Side-Chain Swaps in an Antibody Against UPF0235 Protein MBEBAB_0597

The starting design is an antibody Fv whose heavy chain (HC) and light chain (LC) loops rest across helices and adjoining loops of the UPF0235 protein MBEBAB_0597. All structures and binding changes here come from computational modeling rather than measurement.

Target: MTRLTVRLTPRGGADCIDGWETDAGGRPVLKVRVRAAPTDGQANAGLLVLIARTLKIPKSDVALARGASARVKTLEITGLSEAEIRARLDLDG

Starting design: VH: EVQLVQSGAEVKKPGASVKVSCKASGYTFTRRSLHWVRQAPGQGLEWIGYIFPKLGKTTYRRKFQGRVTMTADTSTSTVYMELSSLRSEDTAVYYCARDDTVRQMLDYWGQGTLVTVSS VL: DVQVTQSPSSLSASVGDRVTITCRSSQSTDDDDVWYAISWYLHKPGKAPQLLIYEASNRASGVPDRFSGSGSGTDFTLTISSLQPEDFATYYCQQSDPSLWTFGQGTKVEIK

Structure prediction before any mutation:
Amino acid sequence: MTRLTVRLTPRGGADCIDGWETDAGGRPVLKVRVRAAPTDGQANAGLLVLIARTLKIPKSDVALARGASARVKTLEITGLSEAEIRARLDLDG
Amino acid sequence: EVQLVQSGAEVKKPGASVKVSCKASGYTFTRRSLHWVRQAPGQGLEWIGYIFPKLGKTTYRRKFQGRVTMTADTSTSTVYMELSSLRSEDTAVYYCARDDTVRQMLDYWGQGTLVTVSS
Amino acid sequence: DVQVTQSPSSLSASVGDRVTITCRSSQSTDDDDVWYAISWYLHKPGKAPQLLIYEASNRASGVPDRFSGSGSGTDFTLTISSLQPEDFATYYCQQSDPSLWTFGQGTKVEIK
Repeated sequence: MTRLTVRLTPRGGADCIDGWETDAGGRPVLKVRVRAAPTDGQANAGLLVLIARTLKIPKSDVALARGASARVKTLEITGLSEAEIRARLDLDG
Repeated sequence: EVQLVQSGAEVKKPGASVKVSCKASGYTFTRRSLHWVRQAPGQGLEWIGYIFPKLGKTTYRRKFQGRVTMTADTSTSTVYMELSSLRSEDTAVYYCARDDTVRQMLDYWGQGTLVTVSS
Repeated sequence: DVQVTQSPSSLSASVGDRVTITCRSSQSTDDDDVWYAISWYLHKPGKAPQLLIYEASNRASGVPDRFSGSGSGTDFTLTISSLQPEDFATYYCQQSDPSLWTFGQGTKVEIK
């Protein structure tokens, strides 16, 4: 399993992957926006679907490991290396 | 502006192979998958598969597995689709199309390449 | 594998009519193990397909607001609120399961 750290903004618009930032510890964090959702649970479900779809892997291969109620979340990705995940999430406009 | 420009029409005999090209411009070629979709005469659209150029990773519809090969040349921003062991039912217009990835839709399409398989 | 079926296969309508085309999938998007997006395309002879709607209900850039999409679960629709002469074409729905993208069989819209 490969871990992916995400900063989720659950407000507004369409789903979007805004690129990478670096946290205070020097670790990469993917910035993601999802459409507005009524609950944290629905926003989290939307995030998992968005990541799975973007990586073109089954929904069940993406799990929320940490941060259900936090903006910064940790996902666990099955079946892809960190290099593959980084390559597929390096999107342009 | 994003453009996908395909190679010209081909006429082939049964049993031969065809290689169709799709040259991309107006975006970072390696960051988006390209799909191939065909339409046989009187038929609807049929998905063939896609390639992610940065990694050369491919996914093919099962019925084409073993007959189709997709490759990418990053130096020319070009994807190729080769279909082997051609049959008359492979006569179709072949399109390349860009995957938006996040929104899971084909936003830009090439002009199409007619491949005719006849004896 | 997720399959999509369109209805009707063809229709005739007059300029100004409201046209509705349906797309039914073989598996619900509400299923925990199944996900895909529904897109709608317009295709005219001699031209490349054109994206109209993505993620079931979002209009693509430059698409007139007379086109709208809706639906969830297994049932999805494309609506043209006031048919124009340039709208006669074949329309396709498409689902985006990553192992197998599929198109509906198409709906030909003819102007009376």

Numbering runs sequentially along each chain, and residues without an HC or LC label belong to the target. HC Y50 and LC P98 lie against K56, which forms a salt bridge with HC D99. HC F52 and HC L55 cover the helix bearing E84, A87 and R88, while HC R31 and HC K54 pair with D90. LC W35 leans on R53 and K59.

Round 1 swaps R to S at HC position 31 and W to Y at LC position 35. This binder is predicted to match the start, which remains the running best. Serine gives up the D90 salt bridge, while tyrosine still rests on R53 and K59, suggesting that a smaller aromatic ring can serve there.

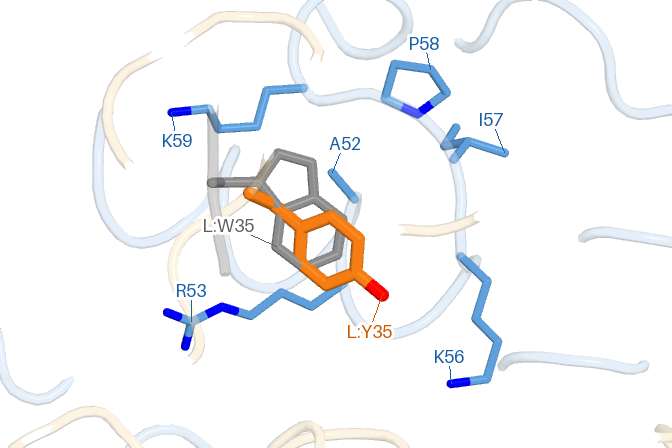
W to Y at LC position 35 near R53 and K59, with the old side chain gray, the new one orange and target residues blue. Only one of the repeated predictions is pictured each time, with dashes for its possible hydrogen bonds; some don't hold up in repeat predictions, and the text doesn't count them.

Round 2 swaps S to Y at HC position 33. The variant behaves in the model as a greatly improved binder and becomes the running best. Serine only grazes K56, whereas tyrosine packs against it, and HC Q104 gains a hydrogen bond to the same lysine. The ring probably supports the lysine's hydrocarbon stem, positioning its charged tip among polar partners.

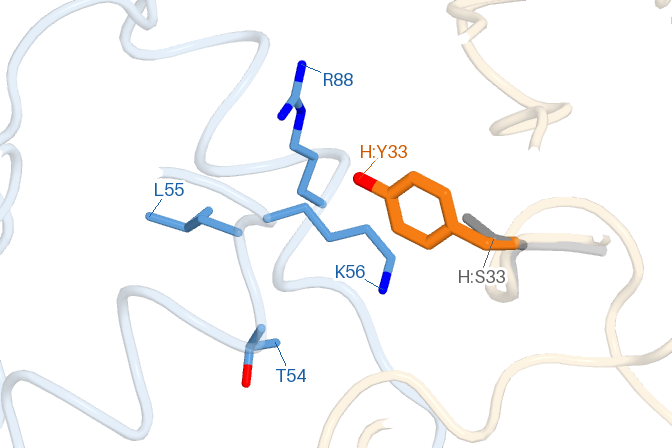
S to Y at HC position 33, with T54, L55, K56 and R88.

Round 3 swaps D to S at LC position 32. In a word, the prediction is neutral, and the swap is dropped. Aspartate now only brushes K59 and S60. Serine makes a backbone hydrogen bond to K59, which apparently adds little.

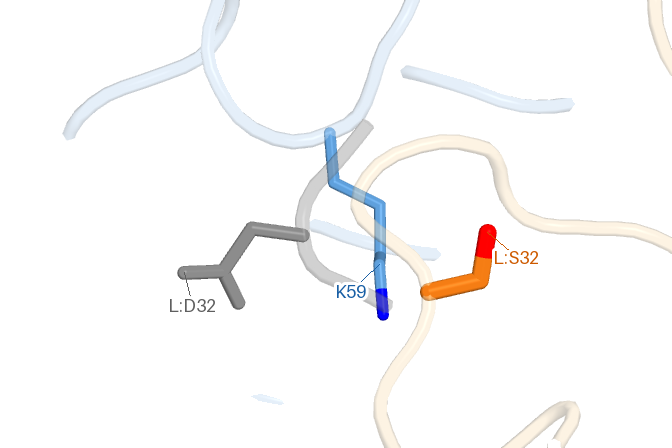
D to S at LC position 32 near K59, with the old binder overlaid on the new pose.

Round 4 swaps D to N at both LC positions 32 and 33. Modeling suggests that the binder retains its affinity, and the running best stands. Neither asparagine keeps a steady contact, so the hydrogen bond from LC D33 to S60 seems dispensable.

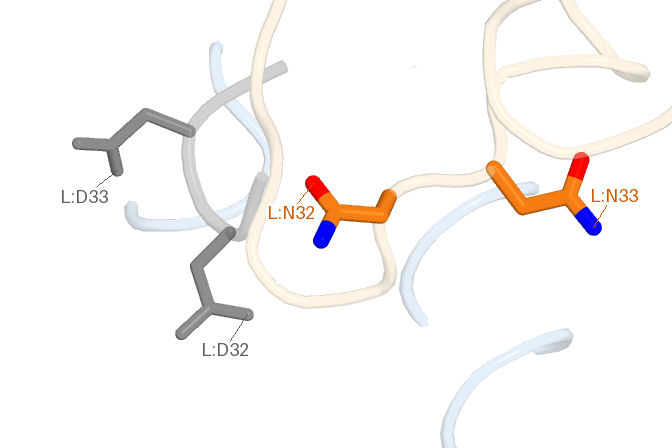
D to N at LC positions 32 and 33, with the old binder overlaid on the new pose and no target residue close enough to draw.

Round 5 swaps K to Y at HC position 57. This binder is predicted to underperform the running best, so lysine stays. Tyrosine packs against R88 and removes a close approach of positive charges, which looks favorable. The hydrogen bond from LC D33 to S60 disappears, but round 4 tolerates that loss, so the contacts leave the decline unexplained.

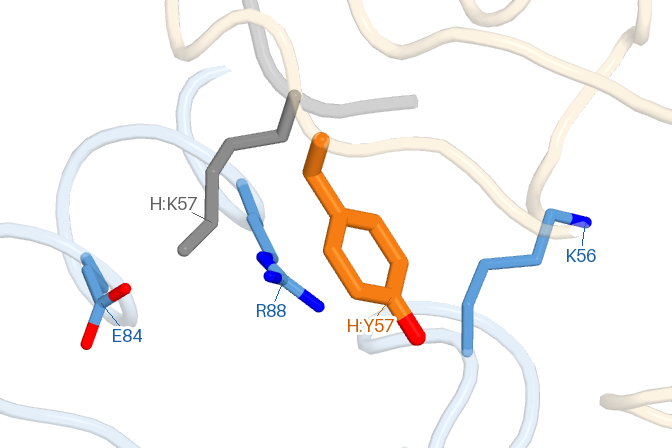
K to Y at HC position 57, with K56, E84 and R88.

Round 6 swaps D to E at HC position 99. The variant is modeled as equivalent to the running best and is set aside. The longer acid keeps the K56 salt bridge. Shifts elsewhere may offset each other: HC K54 gains a bridge to D90, for example, as HC R31 loses one to D92.

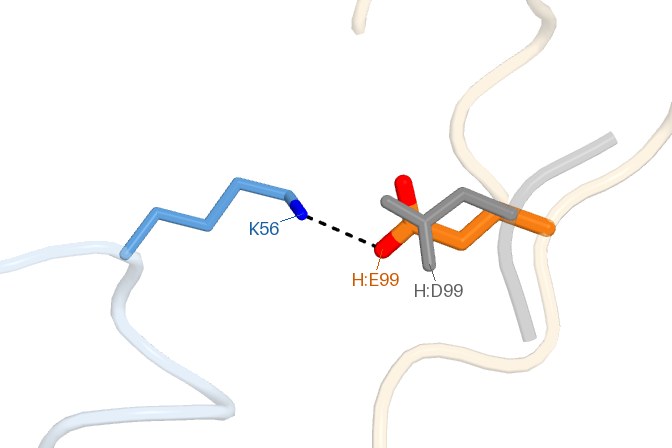
D to E at HC position 99, beside K56.

Round 7 swaps R to K at HC position 31 and T to F at HC position 101. The computed verdict is worse, and neither is kept. Lysine preserves the bridges to D90 and D92. Threonine touches T54 and L91, but phenylalanine retains only L91. The bulky ring may fit poorly, though the paired swaps prevent assigning blame.

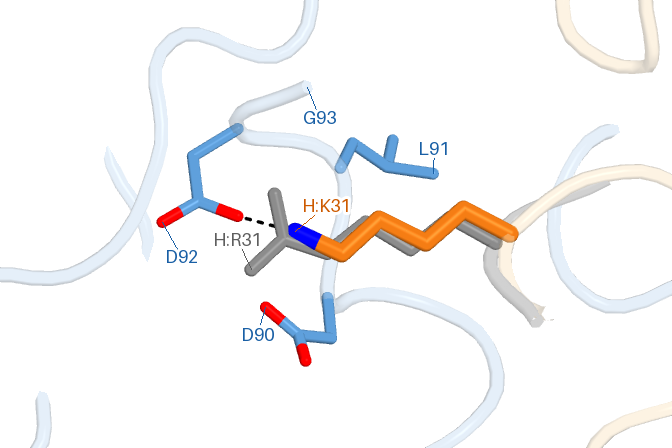
R to K at HC position 31, with D90, L91 and D92.

Round 8 swaps D to P at LC position 32 and D to L at LC position 97. Modeling suggests that the binder gains affinity, and both enter the running best. Proline replaces a glancing contact with a backbone hydrogen bond to K59, as serine does without benefit in round 3. Neither residue at LC position 97 steadily touches the target, and LC P98 leaves K56. A stiffer loop or reduced negative charge might help, but neither swap can be credited alone.

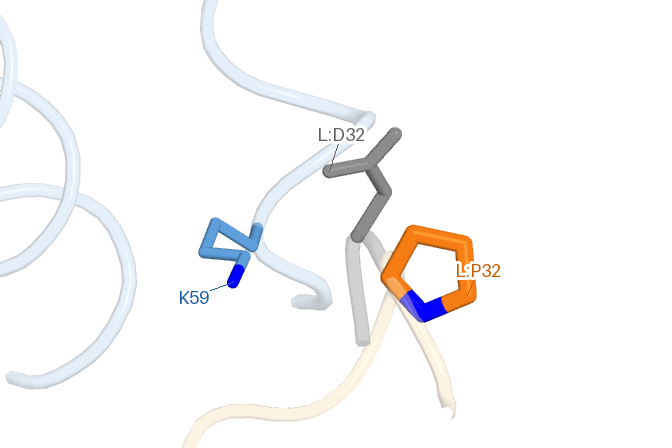
D to P at LC position 32, beside K59.

Round 9 swaps D to E at LC position 33. This binder is expected to match the running best, so aspartate stays. Aspartate rests on S60, while glutamate merely skims P58, K59 and S60, again suggesting that little depends on this side chain.

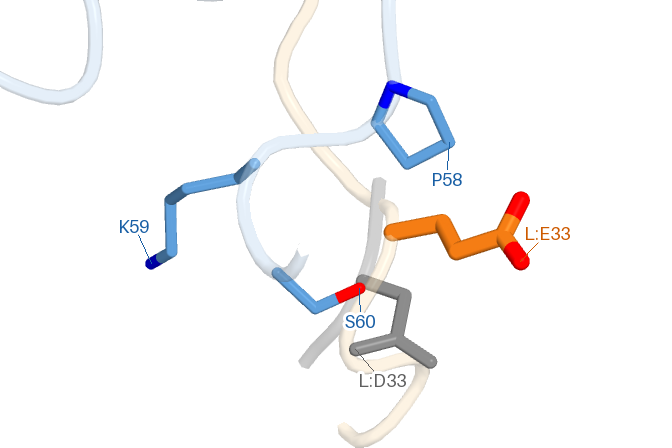
D to E at LC position 33, with P58, K59 and S60.

Round 10 swaps F to L at HC position 52 and E to R at LC position 55. The variant behaves in the model as a severely compromised binder and is discarded. Leucine keeps the contact with R88 but loses A87. LC E55 by now forms a salt bridge with R53; arginine pairs with D15 instead, bringing positive charge near the target's R35 and R53. HC Q104 also loses its hydrogen bond to K56. Repulsion and reduced packing could both contribute.

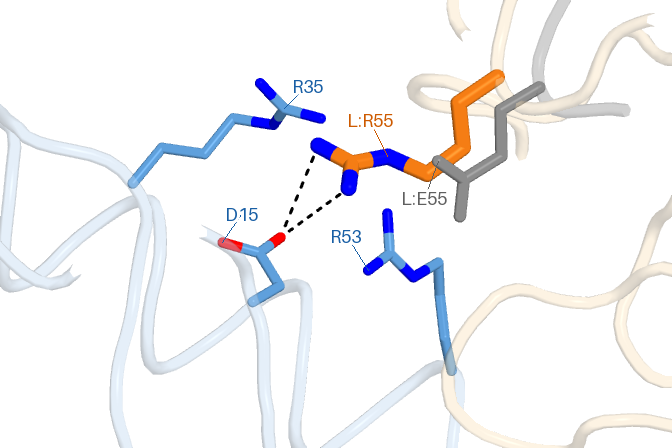
E to R at LC position 55, with the target's D15, R35 and R53.

Round 11 again swaps D to E at HC position 99, now with the altered LC. The prediction, in a word, is neutral, and aspartate remains. Either acid bridges to K56, so charge appears to matter more than length.

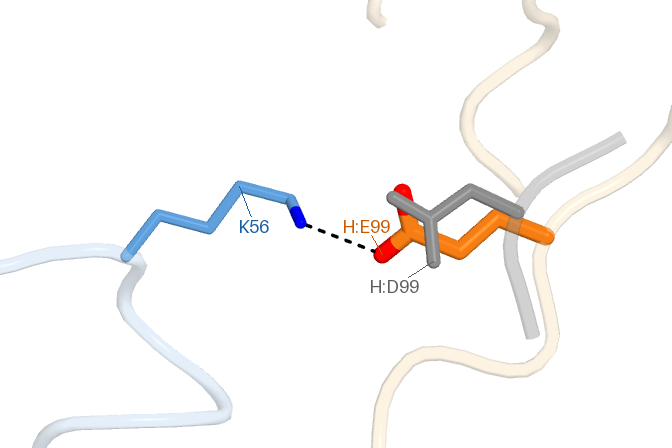
D to E at HC position 99, next to K56.

Round 12 swaps R to S at HC position 31 and D to Y at LC position 33. Modeled affinity holds steady, and neither is carried forward. Serine keeps contact with L91 but surrenders arginine's bonds to D90. Tyrosine trades packing on S60 for a backbone hydrogen bond with K59. That bond, and a new one from HC R32 to the L91 backbone, may compensate.

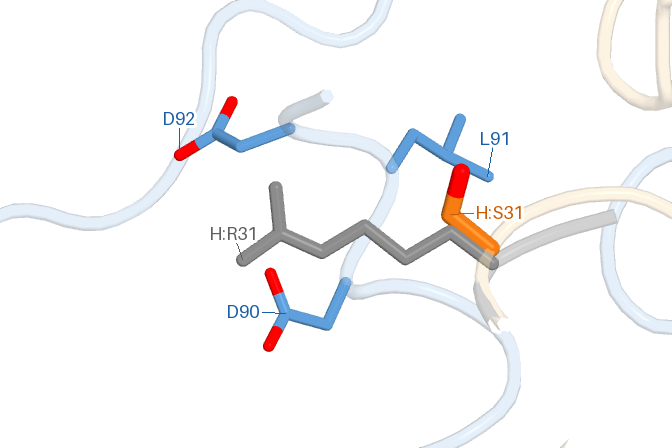
R to S at HC position 31, with D90, L91 and D92.

Round 13 swaps A to V at LC position 37. This binder is predicted to outbind the running best, and it takes over. Alanine makes no lasting contact, whereas valine reaches R53. Its extra methyl groups plausibly fill space beside the arginine's nonpolar stem.

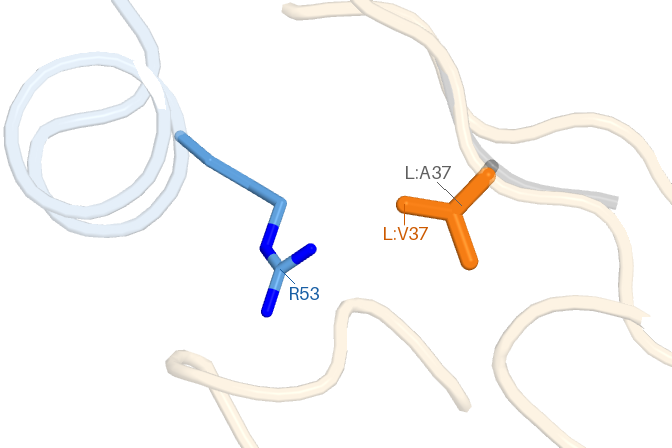
A to V at LC position 37, beside R53.

Round 14 swaps K to W at HC position 54 and P to F at LC position 98. The variant is computed to be equivalent to the running best and is not adopted. Tryptophan stays against A87 but forfeits the D90 salt bridge, and HC L55 slips off A87. Phenylalanine extends proline's I57 contact to K56 and P58, so gains and losses may cancel.

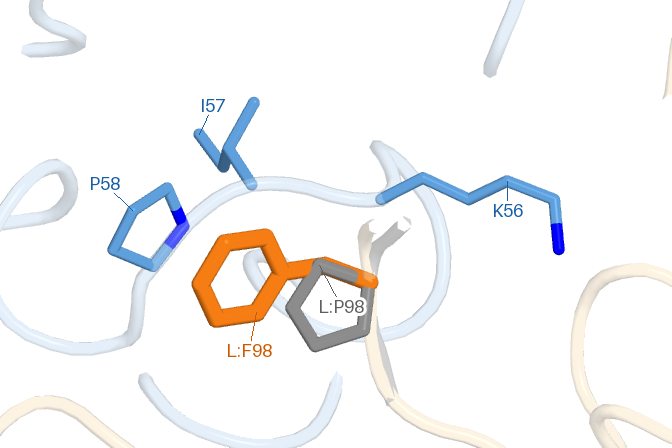
P to F at LC position 98, with K56, I57 and P58.

Round 15 swaps D to E at HC position 107. Neutral sums up the prediction, and the running best stands. Neither acid steadily engages the target, consistent with a conservative change outside the interface.

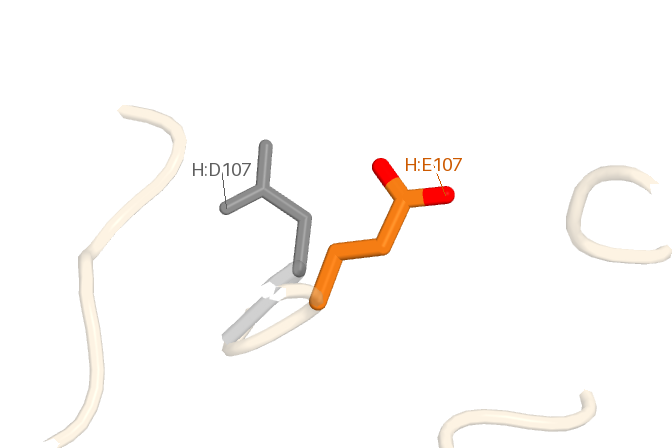
D to E at HC position 107, with no target residue close enough to draw.

Round 16 swaps V to Q at LC position 34 and W to D at LC position 101. Modeling suggests that affinity is retained, and neither is kept. Glutamine, like valine, only grazes K59, while aspartate loses tryptophan's faint touch on K56. Both contacts seem marginal, and loss of the hydrogen bond from LC D33 to S60 is again tolerated.

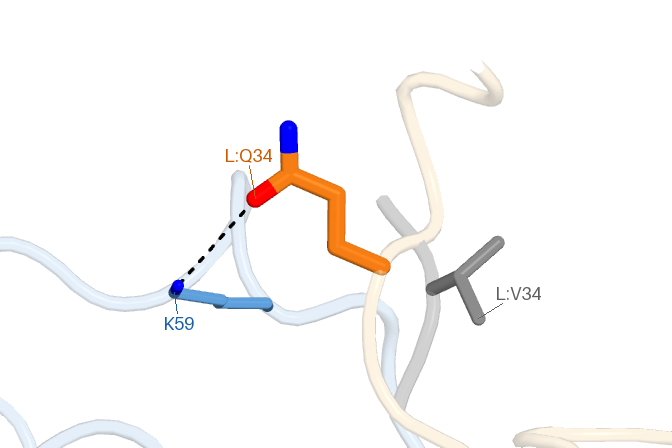
V to Q at LC position 34, beside K59.

The best design overall comes from round 13 and carries HC Y33, LC P32, LC V37 and LC L97. It is predicted to bind far better than the start, with a confidently modeled interface.

Final design: VH: EVQLVQSGAEVKKPGASVKVSCKASGYTFTRRYLHWVRQAPGQGLEWIGYIFPKLGKTTYRRKFQGRVTMTADTSTSTVYMELSSLRSEDTAVYYCARDDTVRQMLDYWGQGTLVTVSS VL: DVQVTQSPSSLSASVGDRVTITCRSSQSTDDPDVWYVISWYLHKPGKAPQLLIYEASNRASGVPDRFSGSGSGTDFTLTISSLQPEDFATYYCQQSLPSLWTFGQGTKVEIK

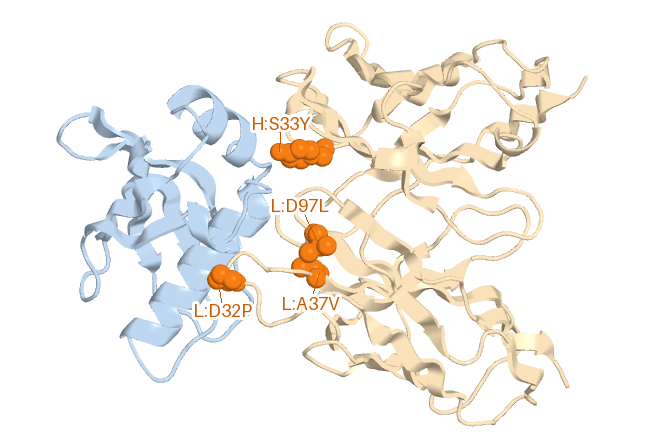
The final complex, with the target pale blue, the binder pale orange and side chains that differ from the start as orange spheres.

The predictions favor a binder that surrounds K56 and R53 with both packing and complementary charge. For K56, that means tyrosines at HC positions 33 and 50, either acid at HC position 99, and a hydrogen bond from HC Q104. For R53, it means valine at LC position 37, an aromatic ring at LC position 35 and an acid at LC position 55. LC P32 and LC L97 are favored as a pair, while HC position 31 and LC position 33 tolerate variety.

The predictions disfavor tyrosine at HC position 57, phenylalanine at HC position 101 together with HC K31, and above all arginine at LC position 55 together with leucine in place of the HC F52 ring that covers A87 and R88.